Designing a minibinder against a YfhL family ferredoxin

The target is a bacterial YfhL family 4Fe-4S dicluster ferredoxin.

Target sequence: MALKITDTCINCDVCEPVCPNDAIYEGELIYEIDPKLCTECVGHFDKPQCQVVCPVECIPWDDDYQETQEELMAKSKRLQEERDAQDKEHDKEQDEDDD

Starting binder sequence: SKLRREMLRKFVEEVKSLSKEEFIEDIKEIKRVLGKDRSKHFVALLAFAKVLLIEYSDKELNKLIDILVSKIDKEEDFVKKGEVIREFIKRVLQ

Here is the predicted structure of the unmutated complex.
């Protein structure tokens, strides 16, 4: 993950709901990004949506934590497979309720 | 629900015209008025409007608004309407 949230964050809450992988959470002082979940929006959008919507531009690139595009796409596919498995369980439960 | 569709369309268009400074001030006021937990649902709707304006055409925007209104109208509980909004946003962005 090559994104970071800097201490100019005003805790406006807008970045959290636009993350397709739910990688953003409230830290002790400012919002934080879980690097295990962040794909830099690879697989969903051309640009990281948290970066796009941040009104104070406090989510710059961090060179120290770069992942390749191939790694980010693989992570995105794995996370999507996990969501699809969860959705399959949800759809199964709704089908049983149709009775 | 016809009124709610028109209100949401108007809301998204108003978000389109906001400067970054106005957007920040609207968020601060929402958090002041509604408190931490309730404000998050409304802030999610604001954030979603920003994504819609950047990533989707007007035709796609109108379709998404219609779907969201339908889901909100089916839910009777006000607190659960906020959860419906947040889940809808998550599904759209996934």
């Amino acid at each position: 993950m090559a994104l970071k949230i800097t201490d100019t964050c005003i805790n406006c809450d807008v970045c959290e709901p636009v993350c397709p992988n739910d990688a953003i959470y409230e830290g002790e002082l400012i919002y934080e990004i879980d690097p295990k979940l962040c794909t830099e929006c690879v697989g969903h959008f051309d640009k990281p949506q948290c970066q796009v919507v941040c009104p104070v531009e406090c989510i710059p690139w961090d060179d120290d934590y770069q992942e390749t595009q191939e790694e980010l796409m693989a992570k995105s596919k794995r996370l999507q497979e996990e969501r699809d498995a969860q959705d399959k369980e949800h759809d199964k439960e709704q089908d049983e309720d149709d009775d | 629900s016809k009124l709610r569709r028109e209100m949401l369309r108007k809301f998204v268009e108003e978000v389109k015209s906001l400067s970054k400074e106005e957007f920040i001030e609207d968020i601060k006021e929402i958090k002041r008025v509604l408190g931490k937990d309730r404000s998050k649902h409304f802030v999610a709707l604001l954030a979603f409007a920003k994504v819609l304006l950047i990533e989707y055409s007007d035709k796609e925007l109108n379709k998404l608004i219609d779907i969201l209104v339908s889901k909100i109208d089916k839910e009777e509980d006000f607190v659960k309407k906020g959860e419906v909004i947040r889940e809808f946003i998550k599904r759209v962005l996934q």

All structures and outcomes here are computed predictions, plausible but not confirmed by measurement.

1. The first variant changes the binder's I to F at position 54, R to A at 91 and L to F at 93. In the starting design, our first reference, I54 rests on target V52, R91 has no stable partner, and L93 lies against target V18, P20 and F45. The variant is predicted to bind worse and is dropped. It cannot be placed reliably on the target, so no contacts explain the loss, though the rings may be too bulky.

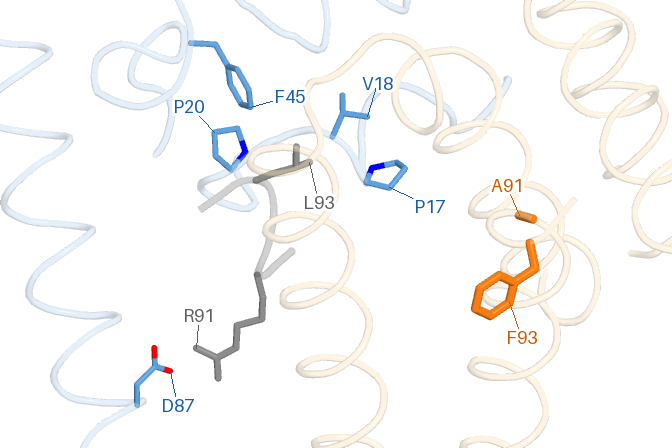
L to F at 93 and R to A at 91 are overlaid on the reference pose, with old side chains gray, new ones orange, and target residues including V18, F45 and D87 blue. Throughout, dashed lines are the polar contacts of just the one model drawn; the text counts only contacts that most of the models share.

2. The edits are H to P at position 41, V to I at 43 and A to S at 47. H41 makes no lasting contact, V43 touches target D13 and V14, and A47 meets target V14. The modelled interaction gets stronger, and this variant becomes the reference. I43 keeps both partners and S47 adds a hydrogen bond to the target's V14 backbone, while P41 stays unengaged and binder I54 loosens from target V52. A small hydroxyl satisfying a backbone group is a plausible gain, but its effect is not isolated.

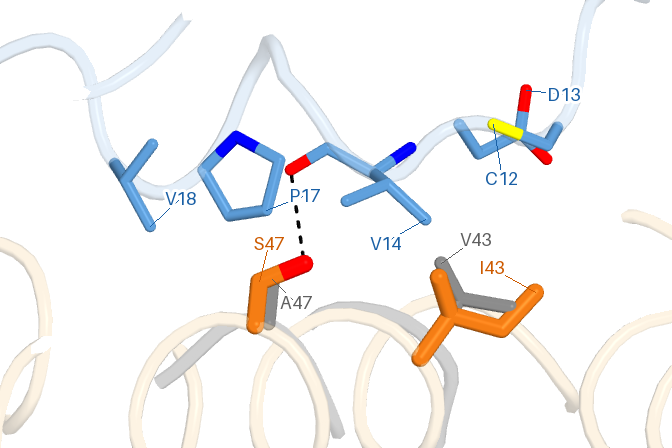
A to S at 47 and V to I at 43 are shown with target D13, V14 and P17.

3. This variant has I to Y at position 24, K to E at 31, S to I at 47 and I to L at 54. I24 touches target I10 and P55, while K31 hydrogen-bonds to the target's N11 backbone and forms a salt bridge with its D13. S47 bonds to target V14, and I54 grazes target V52. The variant underperforms badly in silico, and the reference stands. No dependable pose emerges. E31 probably repels target D13, and isoleucine lacks the hydroxyl of S47.

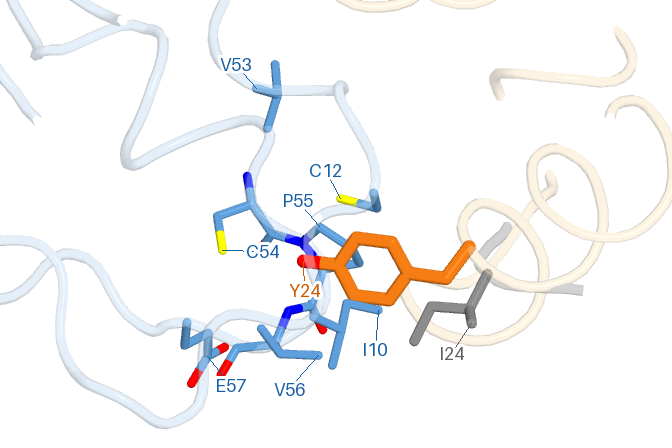
I to Y at 24 is overlaid on the reference pose near target I10 and P55.

4. Two edits fall in the binder's second helix: I to L at position 24 and I to V at 27. I24 contacts target I10 and P55, and I27 contacts target C12 and V14. Predicted binding is about the same, so the reference is kept. Both new residues retain those partners, and binder K20 gains a hydrogen bond to the target's C54 backbone. The patch seems to tolerate similar aliphatic side chains.

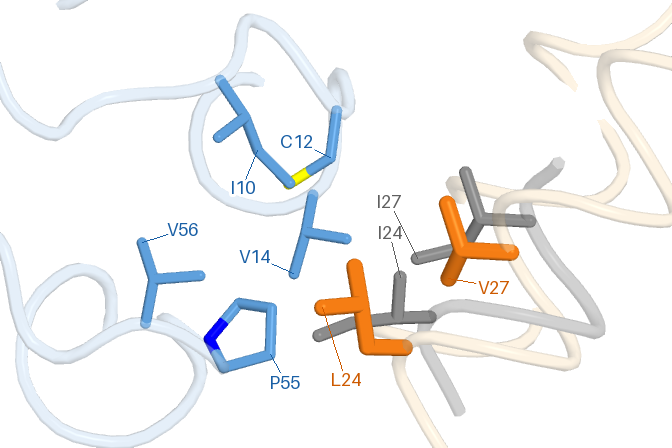
I to L at 24 and I to V at 27 appear beside target I10, C12, V14 and P55.

5. Here I to V at position 27 is paired with L to I at 61. I27 sits against target C12 and V14, whereas L61, in the fourth helix, has no regular target contact. This is a better predicted binder and becomes the reference. V27 touches target C12 and I61 gains no partner, so the contacts do not explain the improvement. Variant 4 shares V27 without a gain, which cautions against crediting valine alone.

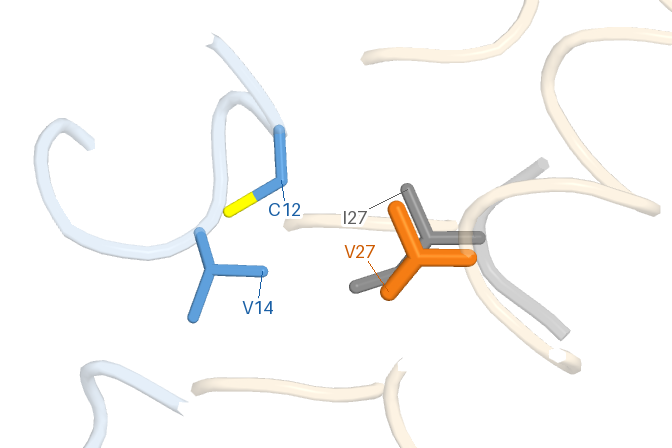
I to V at 27 is shown with target C12 and V14.

6. The edits are E to R at position 6, I to L at 24, D to E at 37 and R to K at 91. Of the old residues, only I24 steadily touches the target, at P55. The variant outperforms the reference in silico and replaces it. L24 stays on target P55, and K91 forms a salt bridge with target D87. Binder K20, K31 and K36 also gain contacts with target P55, C12 and D13, respectively, the last a salt bridge. Better pairing with the target's acidic groups may account for the shared gain.

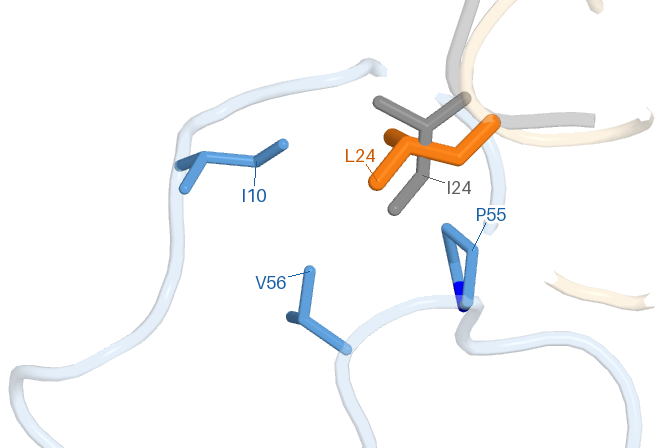
I to L at 24 is shown with target I10, P55 and V56.

7. Next come K to L at position 20, A to L at 44 and Y to E at 56. K20 touches target P55 and pairs with target E57, A44 rests on target P17, and Y56 brushes target F45. The modelled interaction gets much weaker, and the edits are discarded. L20 cannot make the salt bridge, E56 has no partner, and the binder shifts, bringing its F48 onto target P17 and V18 and parting its K40 from target E26. L44 still meets target P17 and may act as a wedge.

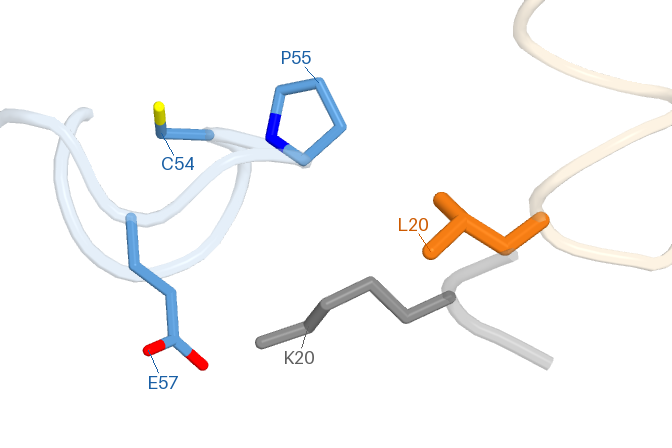
K to L at 20 appears beside target C54, P55 and E57.

8. This variant carries F to W at position 23, I to V at 89 and K to E at 91. F23 lies on target V14 and P55, I89 just reaches target P17, and K91 pairs with target D87. It is far inferior by the score and is not kept. W23 additionally reaches target V53 and V89 settles on target P17, but the bridge to target D87 disappears, as does the bond from binder K31 to target N11. Extra nonpolar contact apparently fails to repay the lost polar ones.

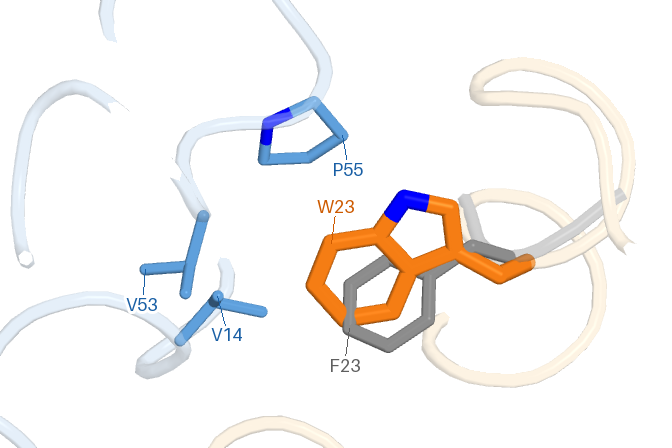
F to W at 23 is shown with target V14, V53 and P55.

9. The edits are Y to K at position 56, R to G at 86, I to M at 89 and K to Q at 91. The first three old residues skim target F45, E16 and P17, respectively, and K91 pairs with target D87. Predicted binding is much worse, leaving the reference in place. None of the new residues holds a contact, and binder K90 and Q94 lose their packing against target D22 and R83. The missing charge at 91 may matter, and glycine may destabilize the fifth helix.

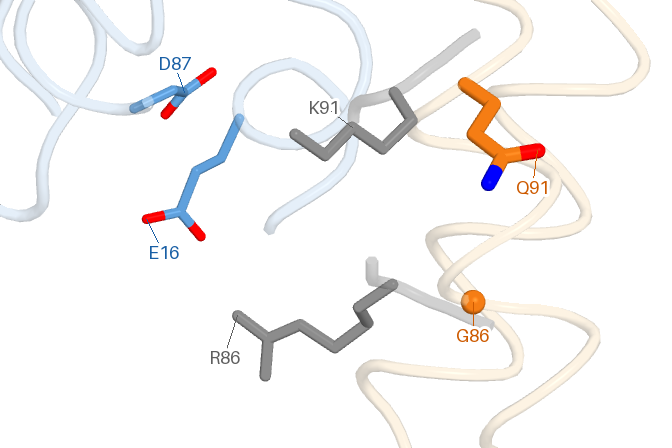
K to Q at 91 and R to G at 86 appear with target E16 and D87.

10. Consider F to A at position 23, K to Y at 31, K to D at 50 and L to F at 93. F23 covers target V14 and P55, K31 engages target N11, C12 and D13, K50 grazes target V53, and L93 contacts target V18 and F45. The result is a far poorer predicted binder and is set aside. Its placement is uncertain. Removing both a large nonpolar side chain and the charge facing target D13 is a likely cause.

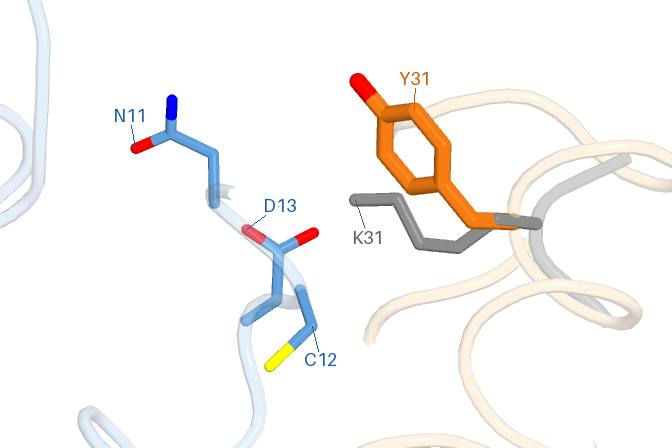
K to Y at 31 is overlaid on the reference pose beside target N11, C12 and D13.

11. Arginine enters twice, with L to R at position 24 and A to R at 44. The old residues rest on target prolines, P55 and P17 respectively. The variant underperforms by a wide margin in silico, so neither edit is retained. Each arginine still touches its proline, and the contacts offer no explanation. One possibility is the cost of stripping water from charged groups beside nonpolar rings.

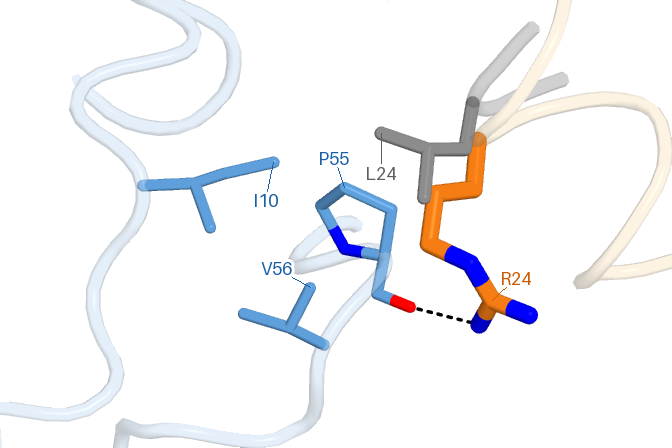
L to R at 24 is shown with target I10, P55 and V56.

12. This variant combines L to W at position 24, K to L at 50 and E to Q at 55. L24 touches target P55, K50 brushes target V53, and E55 lies against target F45 and Q49, hydrogen-bonding to the latter. The modelled interaction weakens sharply, and the reference stays. W24 lies on target I10 and C12 instead, L50 meets target V53, and Q55 keeps only target F45. Binder K36 also loses its bridge to target D13. As in variant 8, new packing seems a poor trade for polar contacts.

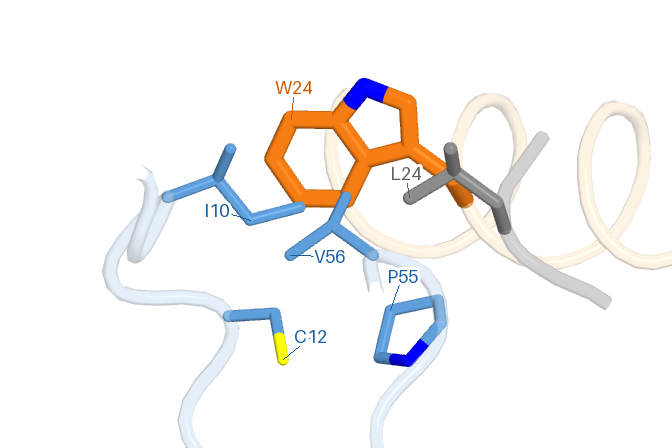
L to W at 24 appears among target I10, C12, P55 and V56.

13. The edits are K to G at position 20, K to R at 31, E to I at 55 and L to I at 93. K20 and K31 pair with target E57 and D13, E55 bonds to target Q49, and L93 touches target V18 and F45. By the score the variant is greatly inferior, and it is dropped. No trustworthy pose is found. Neither G20 nor I55 can supply the old polar interaction, which probably contributes.

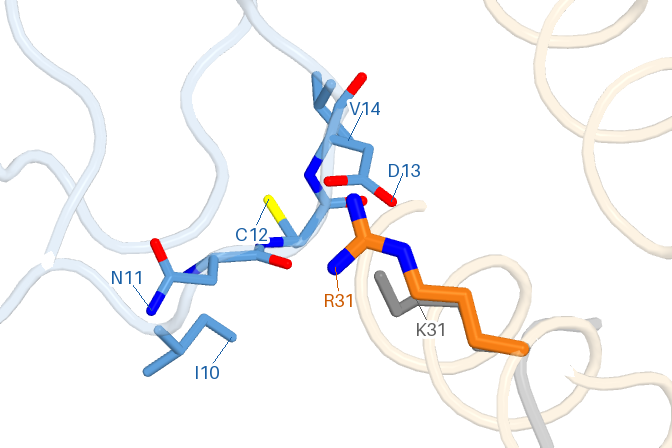
K to R at 31 is overlaid on the reference pose near target N11, C12 and D13.

14. Now K to E at position 31 accompanies E to D at 55. K31 engages target N11, C12 and D13, and E55 engages target F45 and Q49. The variant is predicted to bind far worse and is not carried forward. It has no well-defined position on the target. Charge reversal beside target D13, shared with variant 3, is a likely cause, and the shorter aspartate may fail to reach target Q49.

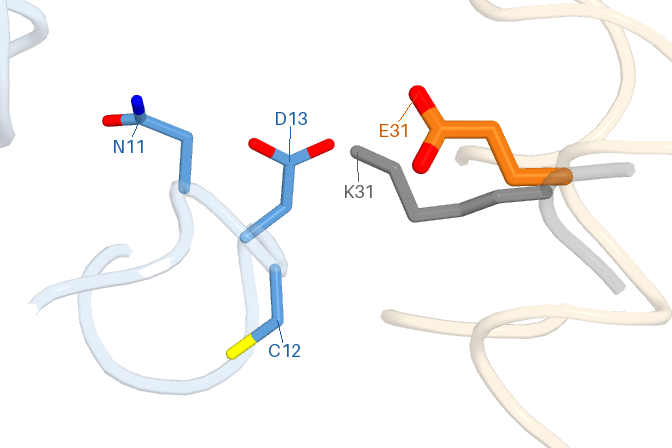
K to E at 31 is overlaid on the reference pose with target N11, C12 and D13.

15. The binder's third helix receives V to R at position 51 and I to Y at 54. V51 nestles among target V18, F45 and Q49, while I54 skims target V52. This is a much poorer predicted binder, so the reference holds. Y54 rests on target V52, but R51 loses target V18, and binder K36 no longer bridges to target D13. A long, charged side chain probably suits this largely nonpolar site less well than valine.

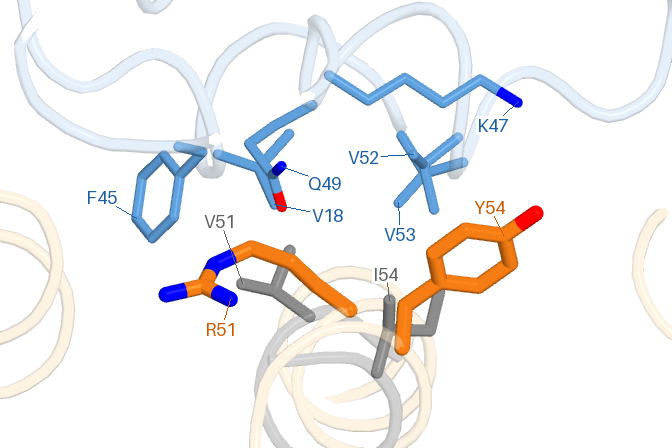
V to R at 51 and I to Y at 54 are shown with target V18, F45, Q49 and V52.

16. The edits are V to L at position 27, I to F at 43 and I to W at 54. V27 touches target C12 and V14, I43 touches target D13 and V14, and I54 grazes target V52. The modelled interaction gets far weaker, and the variant is discarded. The binder moves: F43 lands on target I10 and C12, L27 only brushes target I10 and V56, and W54 has no partner. Despite new hydrogen bonds to the target backbone, binder F23 leaves target V14 and L24 leaves target P55. The added bulk may prevent the original fit.

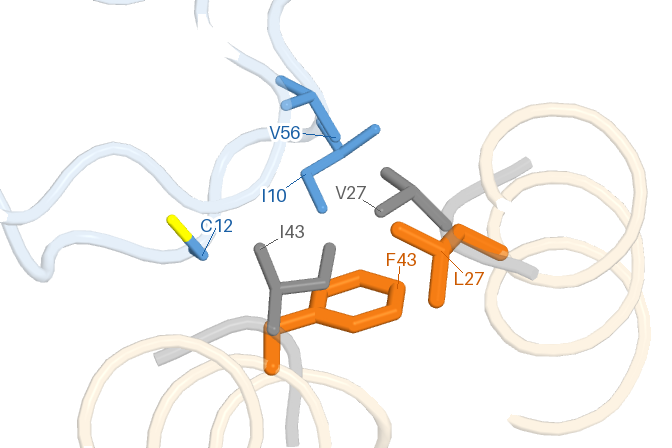
I to F at 43 and V to L at 27 appear near target I10, C12 and V56, with the reference binder overlaid on the new pose.

17. This variant has K to Y at position 40 and I to R at 89. K40 forms a salt bridge with target E26, and I89 lightly touches target P17. It underperforms heavily in silico, and the reference is unchanged. Without a reliable pose we can only infer why: tyrosine gives up a charge pair, and arginine may crowd target P17.

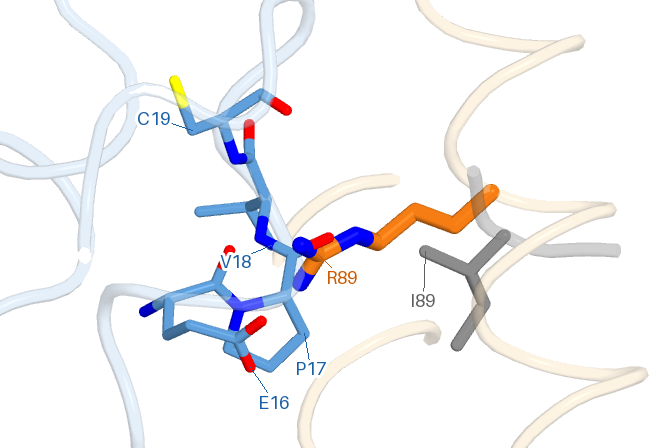
I to R at 89 is overlaid on the reference pose beside target E16, P17 and V18.

18. The second helix takes L to F at position 24, V to N at 27 and K to R at 31. L24 contacts target P55, V27 contacts target C12 and V14, and K31 engages target N11 through D13. The variant is markedly inferior by the score and is set aside. Its pose is unresolved. Asparagine puts a polar group on a nonpolar patch, and arginine, though positive, may not reproduce lysine's geometry.

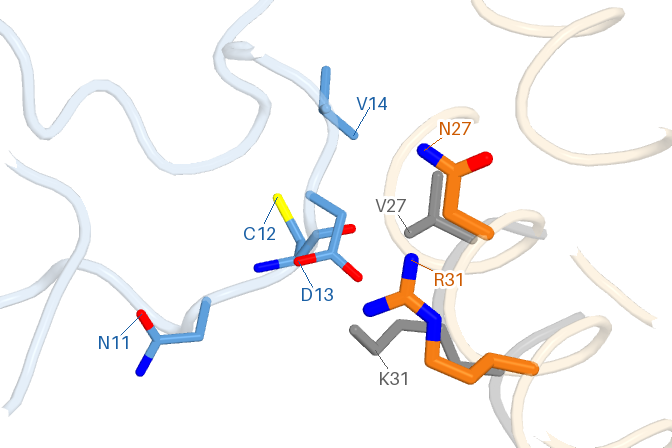
K to R at 31 and V to N at 27 are overlaid on the reference pose near target N11 through V14.

19. The edits are F to V at position 23, S to M at 47 and L to M at 93. F23 lies on target V14 and P55, S47 bonds to the target's V14 backbone, and L93 touches target V18 and F45. Predicted binding is far worse, and the edits are dropped. No convincing pose results. Valine may underfill the space left by F23, while methionine at 47, like isoleucine earlier, adds bulk and removes the hydroxyl.

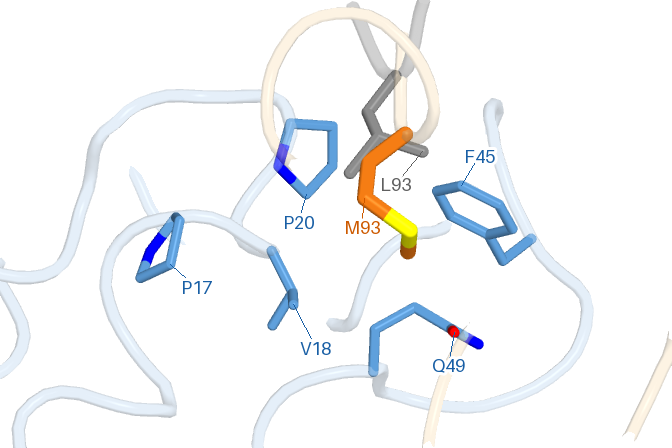
L to M at 93 is shown with target V18, P20 and F45.

The best design overall is variant 6, which also carries the edits of variants 2 and 5. It is a far better predicted binder than the starting design, and its interface is modelled with confidence.

Final binder sequence: SKLRRRMLRKFVEEVKSLSKEEFLEDVKEIKRVLGKERSKPFIALLSFAKVLLIEYSDKEINKLIDILVSKIDKEEDFVKKGEVIREFIKKVLQ

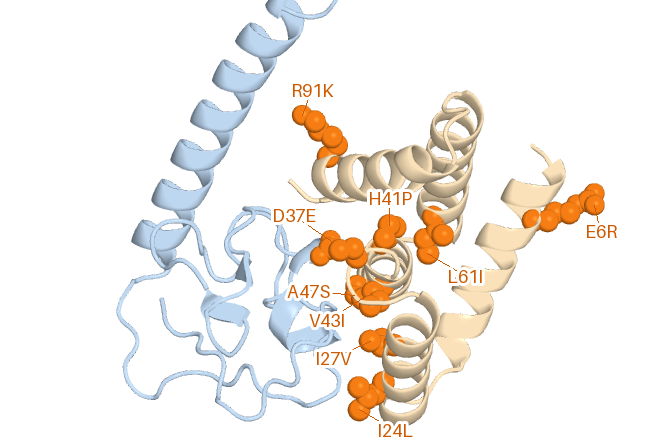
The final complex is shown with the target pale blue, the binder pale orange and the side chains that differ from the start as orange spheres.

The predictions favor a closely fitted nonpolar center. Binder F23, L24, V27 and I43 cover the patch formed by target C12, V14 and P55. A small A44 sits on target P17, and aliphatic V51 and L93 meet target V18 and F45. Hydrogen bonds accompany this packing, from a small S47 to the target's V14 backbone, from E55 to target Q49, and through a backbone contact between Q94 and target H44.

Around that center, the predictions favor lysines facing the target's acidic residues: binder K20 with target E57, K31 with D13, K36 with D13 and E26, K40 with E26, K90 with D22, and K91 with D87. Binder K31 and L93 look especially worth keeping, since no variant that replaces either has a reliable pose.

Every variant combines edits, so lessons about single positions remain inferences. With that caution, the predictions argue against removing or reversing those positive charges, replacing F23 or E55, placing aromatic residues at 24 or 54, enlarging the side chains at 27, 43, 44 or 47, and putting arginine on the target's nonpolar patches.